# Shaping a minibinder against a pterin dehydratase

Our target is a 4a-hydroxytetrahydrobiopterin dehydratase from an unclassified member of the Acidobacteriota. The site is a largely hydrophobic helix face, with charged residues along its margins and an exposed beta-strand edge beside it.

Here is the target sequence: MVDDALRGKVSSELPGWVLDREELVGQWRFADFAAALAAAVRVGALAERADHHPDMRIGWGKLEVRLTTHSAKALTLRDVELAGKVSRALNPPNA

We start from this 93-residue minibinder: DDALDFWVRMRPRPEGEEDEGGYSGSFLRMLDQMRKRLKKGYKSSKKDPAVRDLFKDAYDVLKDVKKSGNAEEAAEKAAEKLEKIAERLRAAQ

Modelled complex:
């Protein structure tokens, strides 16, 4: 269960991201597979620097990024902070 | 045999995996998963040379990332090369 303060932070700071239970989900559209793959590699590098790691779904013209803190079995501030960095690098997720 | 569509799991695994070339196990796992799927895409795209070349070139780009000790620099260079591949693909359509 995501607490109200963290939920408020998501809604105010992370346009385009969606809360799905304890996961923060962003989705992007691209013209082709190579563009989606390039975006995923950039997310991976951001995750490496932050030492906080998402799951990603990569397809033709699409990227989905899912963030949660597995050790906490919950969404945490670390997820919100990485999502913000991803949005700066890739623009906010498409709605 | 539709368009390539796959999950990459970056979440840490239990202890027993060590860094390689300065990268975390999670980052290396990401690269390996991507390269495996690109190889499958290459094998399954015999009838479309442009798509086959995309898979081959992308695989080679990611192979080079593992050789680097700086993930951010390698990833940005890789993304630049992949975006050029995307431009070629769009221009051919």
């Amino acid at each position: 269960m995501v607490d109200d303060a963290l939920r408020g932070k998501v809604s105010s700071e992370l346009p385009g991201w969606v809360l799905d239970r304890e996961e923060l989900v962003g989705q992007w559209r691209f013209a082709d597979f190579a563009a989606a793959l390039a975006a995923a590699v950039r997310v991976g590098a951001l995750a490496e620097r932050a030492d906080h790691h998402p799951d990603m779904r990569i397809g033709w013209g699409k990227l989905e990024v899912r963030l949660t803190t597995h050790s906490a079995k919950a969404l945490t501030l670390r997820d919100v902070e990485l999502a913000g960095k991803v949005s700066r690098a890739l623009n906010p997720p498409n709605a | 045999d539709d368009a390539l569509d796959f999950w990459v799991r970056m979440r840490p695994r239990p202890e027993g995996e060590e860094d390689e070339g300065g990268y975390s196990g999670s980052f290396l796992r990401m690269l390996d998963q991507m390269r495996k799927r690109l190889k499958k895409g290459y094998k399954s795209s015999k009838k479309d040379p442009a798509v086959r070349d995309l898979f081959k070139d992308a695989y080679d780009v990611l192979k080079d990332v593992k050789k680097s000790g700086n993930a951010e620099e390698a990833a940005e260079k890789a993304a630049e090369k992949l975006e050029k591949i995307a431009e070629r693909l769009r221009a051919a359509q």

The binder's strand pairs with the target's edge around Met56 and Ile58, while its three helices cover the target's helix from Phe33 to Arg49. Every structure and every change in binding here is predicted, with nothing measured. Each round mutates the best binder so far, which we call the template.

## Round 1

We begin with histidine in place of Leu4 and threonine in place of Val8. Leu4 rests against the target's Phe33 and shares a backbone hydrogen bond with its Trp60; Val8 pairs with its Met56.

The variant scores far below the template. His4 only grazes target Trp60, Thr8 pairs with target Ile58 instead, and binder Phe6 and Asp5 lose their backbone bond and salt bridge, respectively. The strand appears to slip out of register, though we cannot say which mutation is responsible.

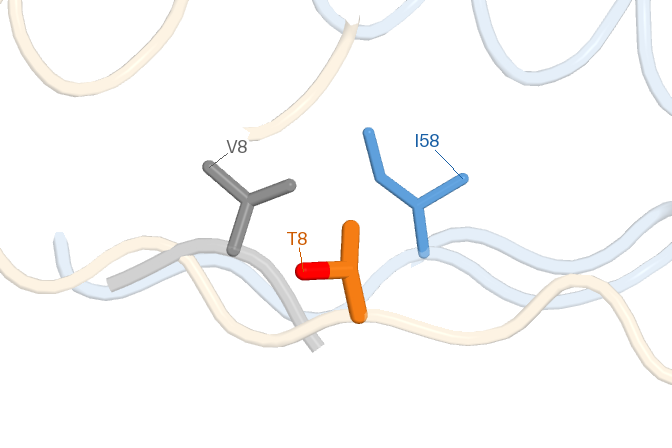
Threonine (orange) in place of Val8 (gray) beside target Ile58 (blue), with the old binder laid onto the new pose. These views use one predicted model apiece and draw its polar contacts as dashes; the discussion ignores those that don't recur across predictions.

## Round 2

Next come glycine in place of Phe6 and threonine in place of Met34. On the target, Phe6 touches Phe33 and Ile58, while Met34 reaches Leu37, Ala40, Val41 and Ile58.

The modelled interaction gets much weaker. Gly6 keeps only its backbone bond, and Thr34 reaches only target Leu37. Shrinking both side chains probably leaves the hydrophobic centre underfilled.

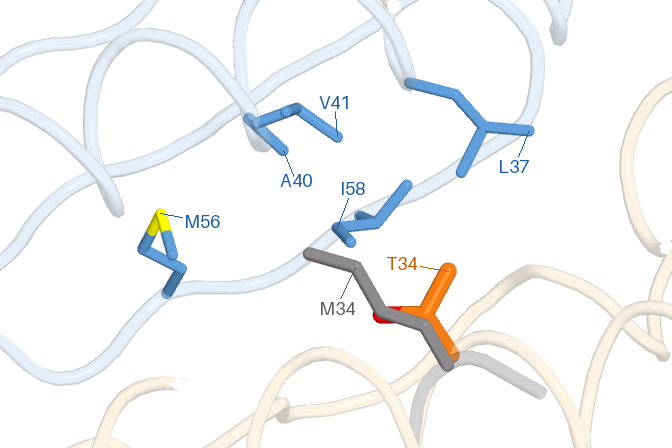
Threonine in place of Met34, with target Leu37, Ala40, Val41, Met56 and Ile58.

## Round 3

Now consider tyrosine in place of Phe27 and tryptophan in place of Ala75. Phe27 lies over the target's Gly44, Ala45 and Glu48, and Ala75 meets its Val41.

Predicted affinity is much lower. Trp75 spreads across target Val41, Gly44 and Ala45, leaving Tyr27 with just Glu48, and binder Met30 loses target Met56. The bulky indole plausibly competes for the surface that position 27 occupies.

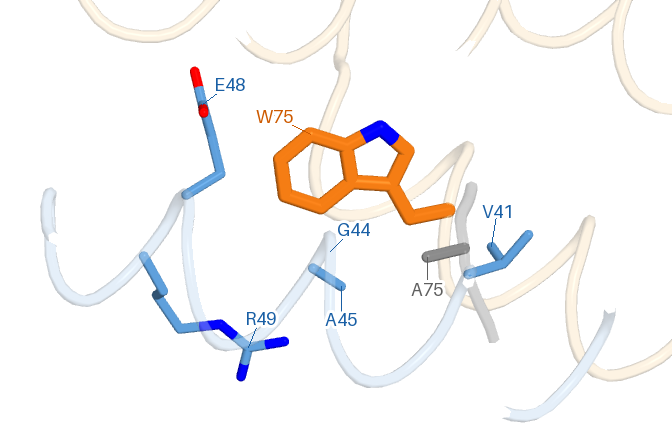
Tryptophan in place of Ala75, with target Val41, Gly44, Ala45, Glu48 and Arg49.

## Round 4

This round puts glutamine in place of Phe27, the ring over target Gly44 and Ala45, and tyrosine in place of Val51, which has no steady target contact.

The pair is predicted to be strongly deleterious. Gln27 contacts only target Glu48, Tyr51 reaches target Trp60, and binder Met30 again loses target Met56. Glycine and alanine offer a flat patch suited to a ring, so uncovering it may be part of the cost.

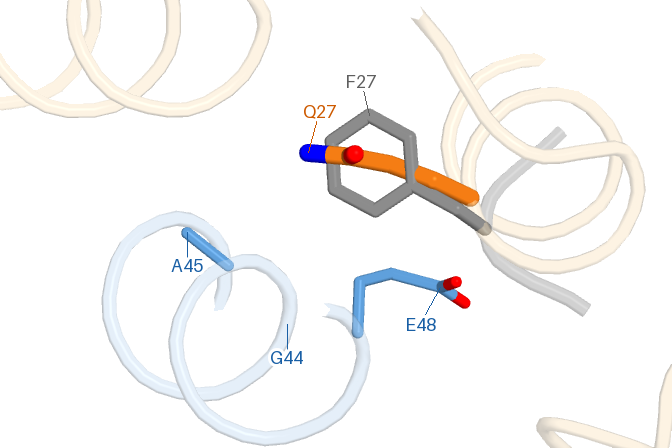
Glutamine in place of Phe27, with target Gly44, Ala45 and Glu48.

## Round 5

Here we have phenylalanine in place of Leu38 and tyrosine in place of Glu72. Leu38 touches target Phe33 and Leu37; Glu72 forms a salt bridge with target Arg49.

This design scores far below the template. Phe38 keeps the same partners, while Tyr72 trades the bridge for packing against target Ala45 and Arg49. Binder Met34, Leu54 and Ala79 each lose contact with a target alanine, suggesting that added bulk disturbs the seating of the helices.

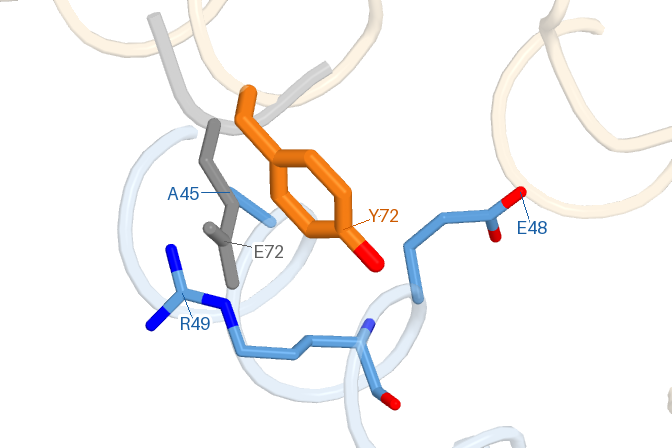
Tyrosine in place of Glu72, with target Ala45, Glu48 and Arg49.

## Round 6

Take arginine in place of Asp53, a position on the second helix with no steady target contact.

Predicted affinity is higher, and this becomes the template. Arg53 has no steady partner either. Elsewhere, binder Glu83 gains target Ala38, while binder Ser26 and Met34 lose packing against target His53 and Ile58, respectively. The contacts offer no clear explanation, so the charge reversal may act indirectly.

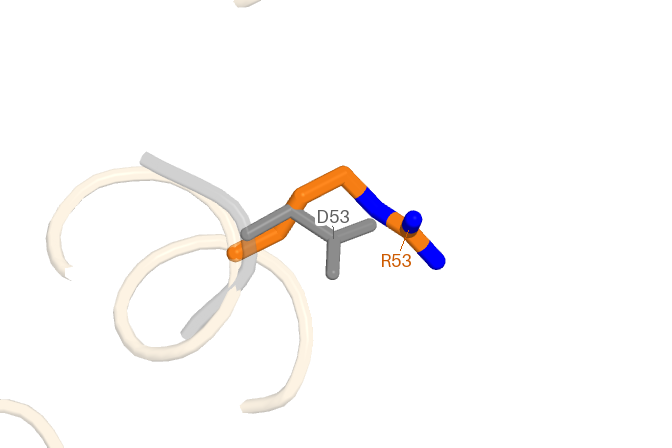
Arginine in place of Asp53, with no target residue close enough to draw.

## Round 7

We now put arginine in place of Glu80 and tyrosine in place of Leu89. Glu80 just brushes target Arg42, and in this template Leu89 sits against target Asp32.

The modelled interaction gets stronger, and both mutations carry forward. Arg80 remains peripheral, but Tyr89 touches target Trp60 as well as Asp32. That tryptophan also gains binder Phe55 while losing binder Leu4 and Leu54. Aromatic packing is a plausible reason, although neither mutation is tested alone.

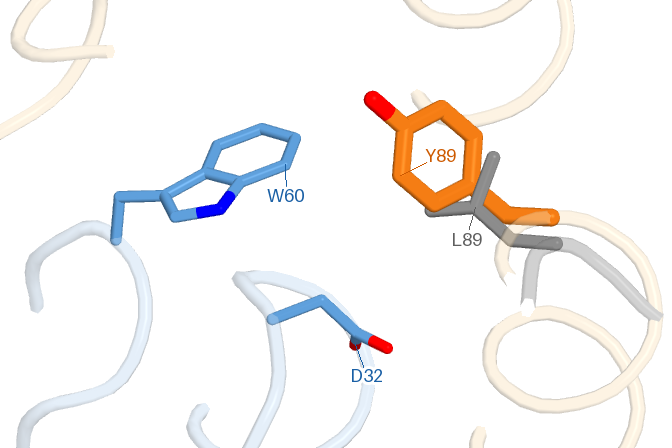
Tyrosine in place of Leu89, with target Asp32 and Trp60.

## Round 8

The mutations are aspartate in place of Ser24 and alanine in place of Leu62. Ser24 hydrogen-bonds to target Glu48 through both backbone and side chain; Leu62 lightly touches target Leu37 and Val41.

The variant scores below the template. Neither new residue holds a steady target contact. Aspartate probably repels the glutamate that serine could bond to, and the smaller alanine may also loosen the packing.

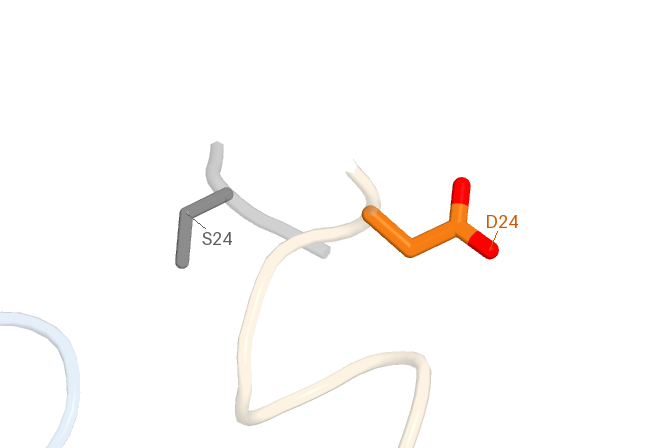
Aspartate in place of Ser24, with the old binder laid onto the new pose and no target residue near enough to draw.

## Round 9

Next are valine in place of Leu4 and threonine in place of Leu38. Both leucines touch target Phe33, and Leu38 also meets target Leu37.

The combination is predicted to be beneficial and becomes the template. Val4 only skims the target's Ile58 to Trp60, and Thr38 keeps Phe33 alone. However, binder Met34 regains target Ile58, and binder Leu54 gains target Phe33 and Trp60. Smaller side chains may let their neighbours settle closer.

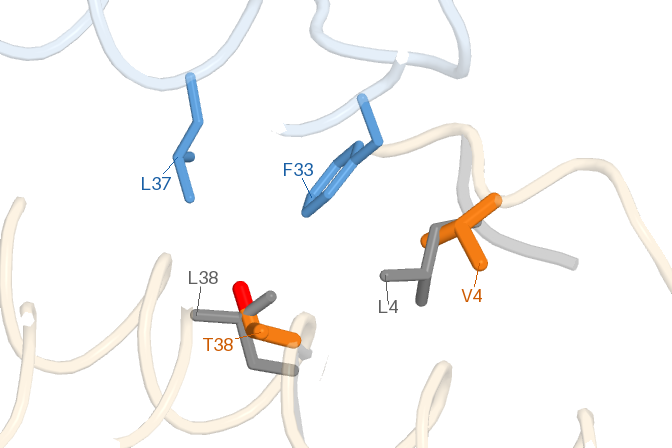
Valine in place of Leu4 and threonine in place of Leu38, with target Phe33 and Leu37.

## Round 10

Consider serine in place of Arg29 and histidine in place of Arg52. Neither arginine steadily touches the target.

Predicted affinity is about the same, so the template stays. Binder Arg11 gains a hydrogen bond to target His70, and binder Ala71 meets target Glu48. The mutated positions remain outside the interface, which probably explains the tolerance.

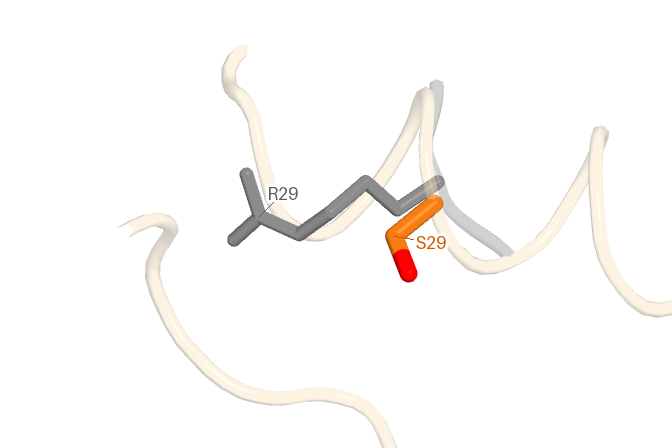
Serine in place of Arg29, with no target residue close enough to draw.

## Round 11

This time we put serine in place of Ala86, which sits against target Ala34 and Ala35.

The mutation is predicted to be neutral and is not kept. Ser86 retains target Ala35, loses Ala34 and hydrogen-bonds to Asp32. The new bond may simply offset lost packing and the cost of removing water from a hydroxyl.

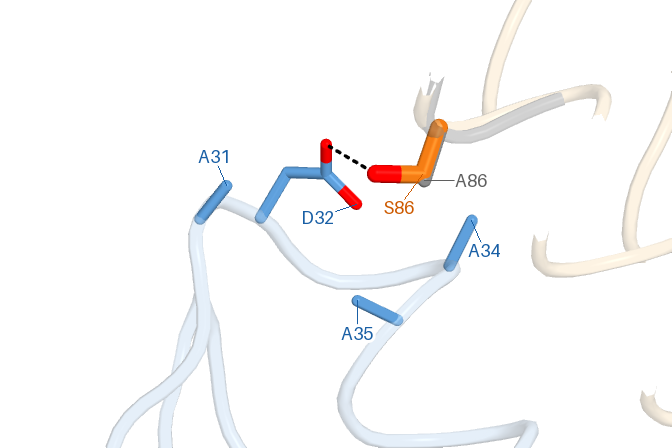
Serine in place of Ala86, with target Ala31, Asp32, Ala34 and Ala35.

## Round 12

Serine in place of Arg29 returns, alongside valine in place of Ile85. Arg29 has no steady target partner; Ile85 touches target Ala34.

The design scores level with the template, which we retain. Val85 still reaches that alanine, so isoleucine's extra carbon appears dispensable.

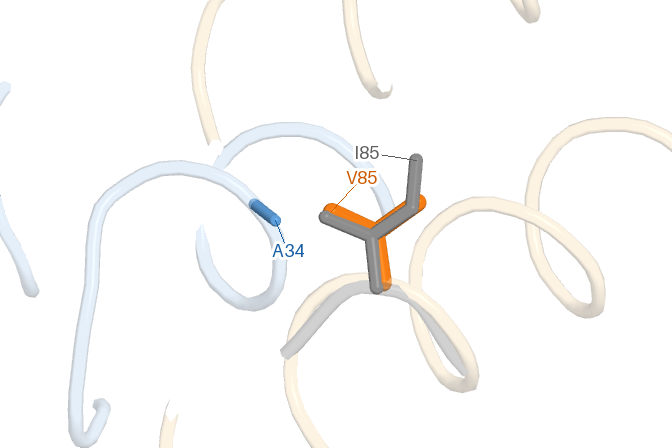
Valine in place of Ile85, with target Ala34.

## Round 13

We move to a loop, with asparagine in place of Asp19 and proline in place of Glu20. Neither acid has a lasting target contact.

The modelled interaction is essentially unchanged, and the template stands. The replacements make no steady contact either, suggesting that charge and flexibility here matter little to the interface.

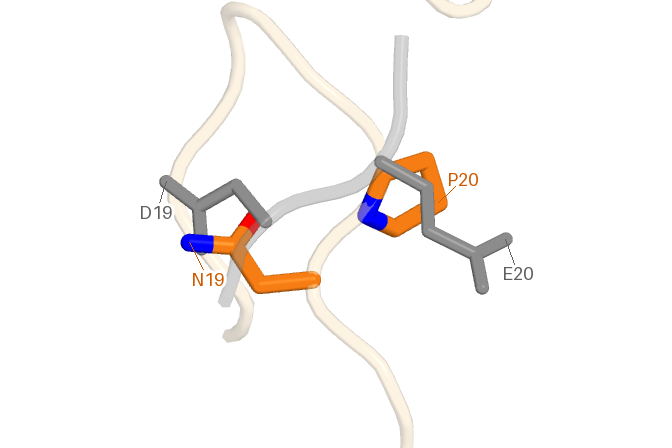
Asparagine in place of Asp19 and proline in place of Glu20, with no target residue near enough to draw.

## Round 14

Now take alanine in place of Leu54 and isoleucine in place of Phe55. Both original residues touch the target's Phe33 and Trp60, and Leu54 also meets its Asp32 and Ala34.

Predicted affinity holds about steady, and neither mutation is kept. Ala54 only grazes target Trp60, while Ile55 still rests on it. Binder Ala58 picks up target Phe33, which may compensate, though the contacts do not fully explain this tolerance.

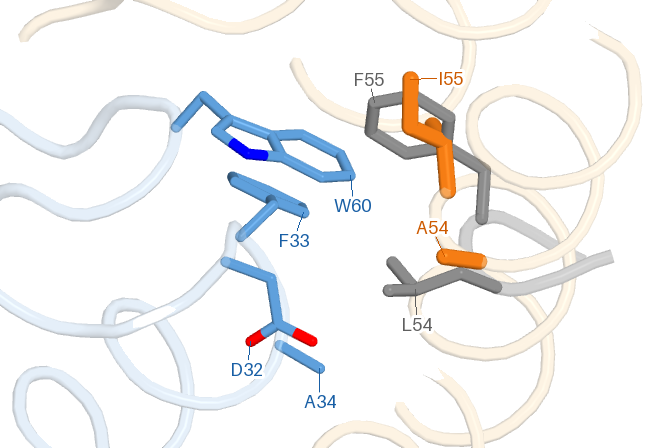
Alanine in place of Leu54 and isoleucine in place of Phe55, with target Asp32, Phe33, Ala34 and Trp60.

## Round 15

Here is histidine in place of Leu54, whose target partners are Asp32, Phe33, Ala34 and Trp60.

The change is predicted to be neutral, leaving the template as it is. His54 loses target Phe33, keeps the others and hydrogen-bonds to the backbone of Ala34. This position seems to accept quite different side chains.

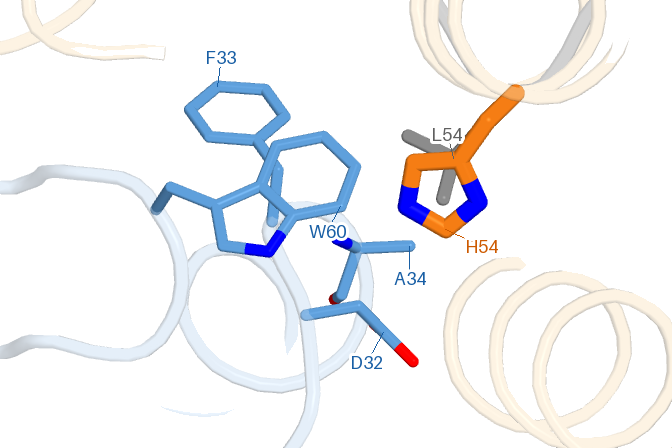
Histidine in place of Leu54, with target Asp32, Phe33, Ala34 and Trp60.

## Round 16

We put tyrosine in place of both Glu72 and Glu76, which form salt bridges with target Arg49 and Arg42, respectively.

The variant scores about the same and is set aside. Tyr72 lies against target Ala45 and Arg49, while Tyr76 merely brushes Arg42. New packing may balance the lost bridges. Tolerance of Tyr72 here makes Phe38 the likelier problem in round 5.

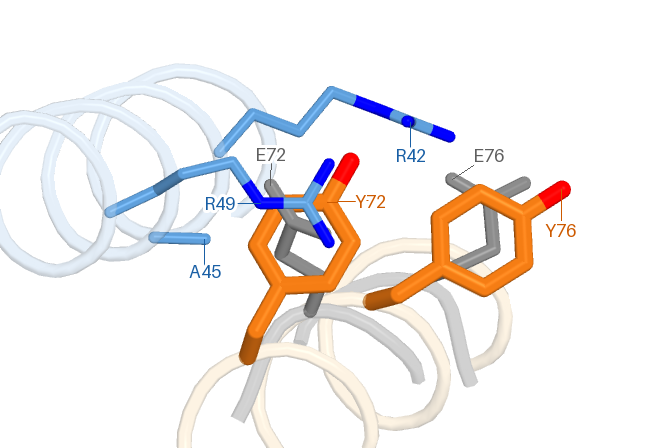
Tyrosines in place of Glu72 and Glu76, with target Arg42, Ala45 and Arg49.

## Round 17

Next come tryptophan in place of Met10 and tyrosine in place of Phe27. On the target, Met10 touches Gly44, Ala47, His53, Pro54 and Met56, with a backbone bond to Pro54; Phe27 covers Gly44, Ala45 and Glu48.

The modelled interaction stays about as strong, and the template remains. Trp10 exchanges those contacts for target His70 and a backbone hydrogen bond to Asp55, perhaps an even trade. Tyr27 keeps target Gly44 and Glu48, which points towards Trp75 as the difficulty in round 3.

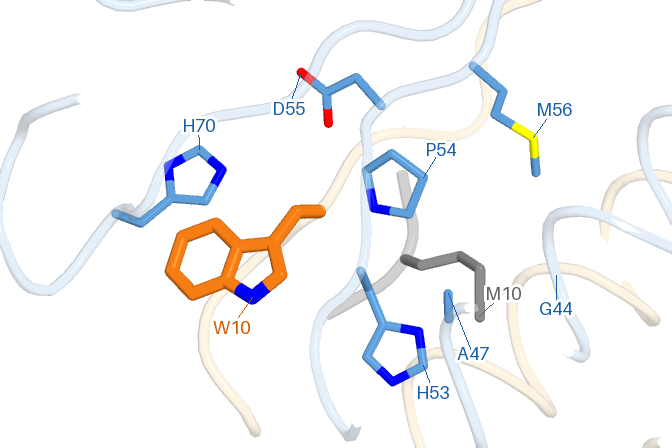
Tryptophan in place of Met10, with target residues including His53, Pro54, Asp55 and His70.

## Round 18

Now we have serine in place of Arg29 on its own, at a position without steady target contact.

It is predicted to be neutral and is not adopted. Ser29 likewise finds no partner, and binder Arg11 loses its salt bridge to target Asp55. As in rounds 10 and 12, position 29 appears to contribute little.

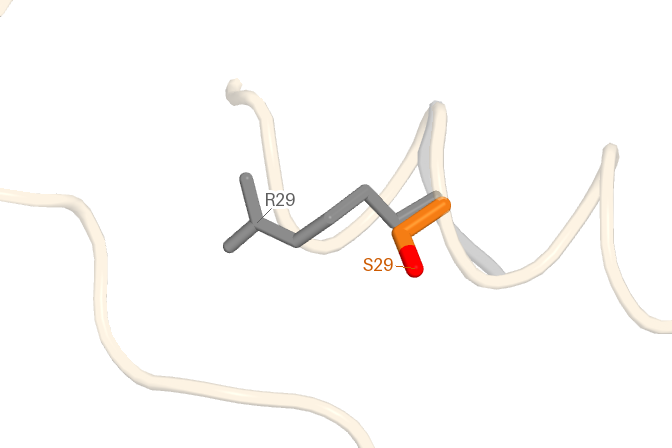
Serine in place of Arg29, with no target residue within drawing range.

## Round 19

This round puts leucine in place of Val51 and histidine in place of Leu54. Both original residues touch target Trp60, and Leu54 also spans target Asp32 to Ala34.

Predicted affinity is essentially unchanged, so we keep the template. Leu51 stays on target Trp60, and His54 again gives up Phe33 and bonds to the Ala34 backbone. A conservative swap and a balanced exchange would account for this.

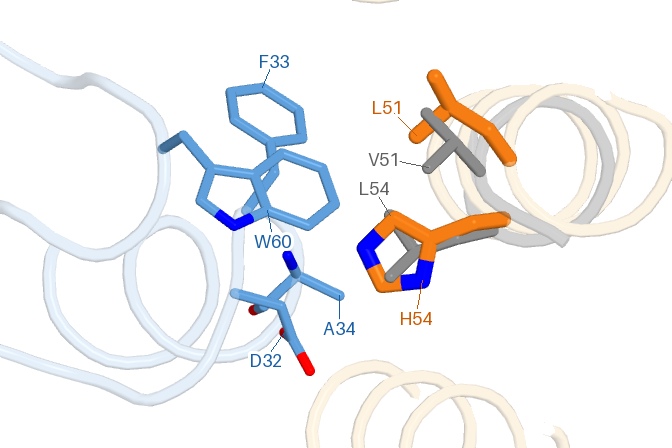
Leucine in place of Val51 and histidine in place of Leu54, with target Asp32, Phe33, Ala34 and Trp60.

## What this target wants

The best design is the template from round 9, with predicted affinity far higher than at the start. It carries valine in place of Leu4, threonine in place of Leu38, arginine in place of both Asp53 and Glu80, and tyrosine in place of Leu89.

Here is its sequence: DDAVDFWVRMRPRPEGEEDEGGYSGSFLRMLDQMRKRTKKGYKSSKKDPAVRRLFKDAYDVLKDVKKSGNAEEAAEKAARKLEKIAERYRAAQ

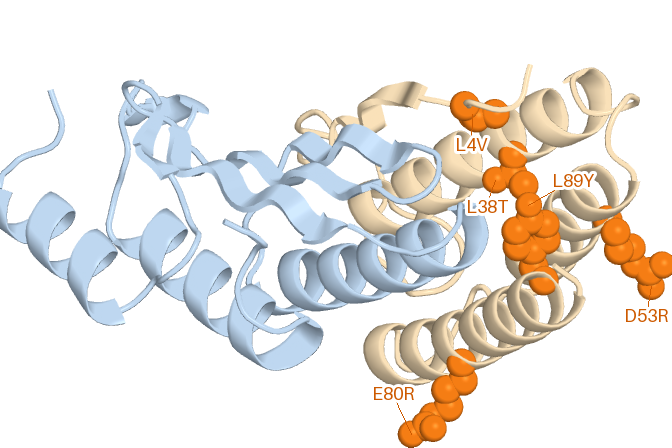
The whole final complex, with the target pale blue, the binder pale orange and side chains that differ from the start as orange spheres.

Most mutations come in pairs, so individual preferences remain inferences. The predictions favor a binder strand held in register, with Phe6 and Val8 paired to target Ile58 and Met56. They favor substantial hydrophobic side chains at binder positions 6 and 34, an aromatic ring at 27 over target Gly44, and a small hydrogen-bond donor at 24 facing target Glu48.

Around that centre, they favor modest side chains at binder positions 4 and 38, tyrosine at 89 beside target Trp60, and, for unclear reasons, arginine at 53. Binder positions 29, 54, 55, 85 and 86 look tolerant, and the salt bridges from 72 and 76 appear replaceable.

The predictions argue against shifting the binder's strand, hollowing out its hydrophobic centre, adding bulk at 38 or 75, or placing an acid at 24 opposite the target's Glu48.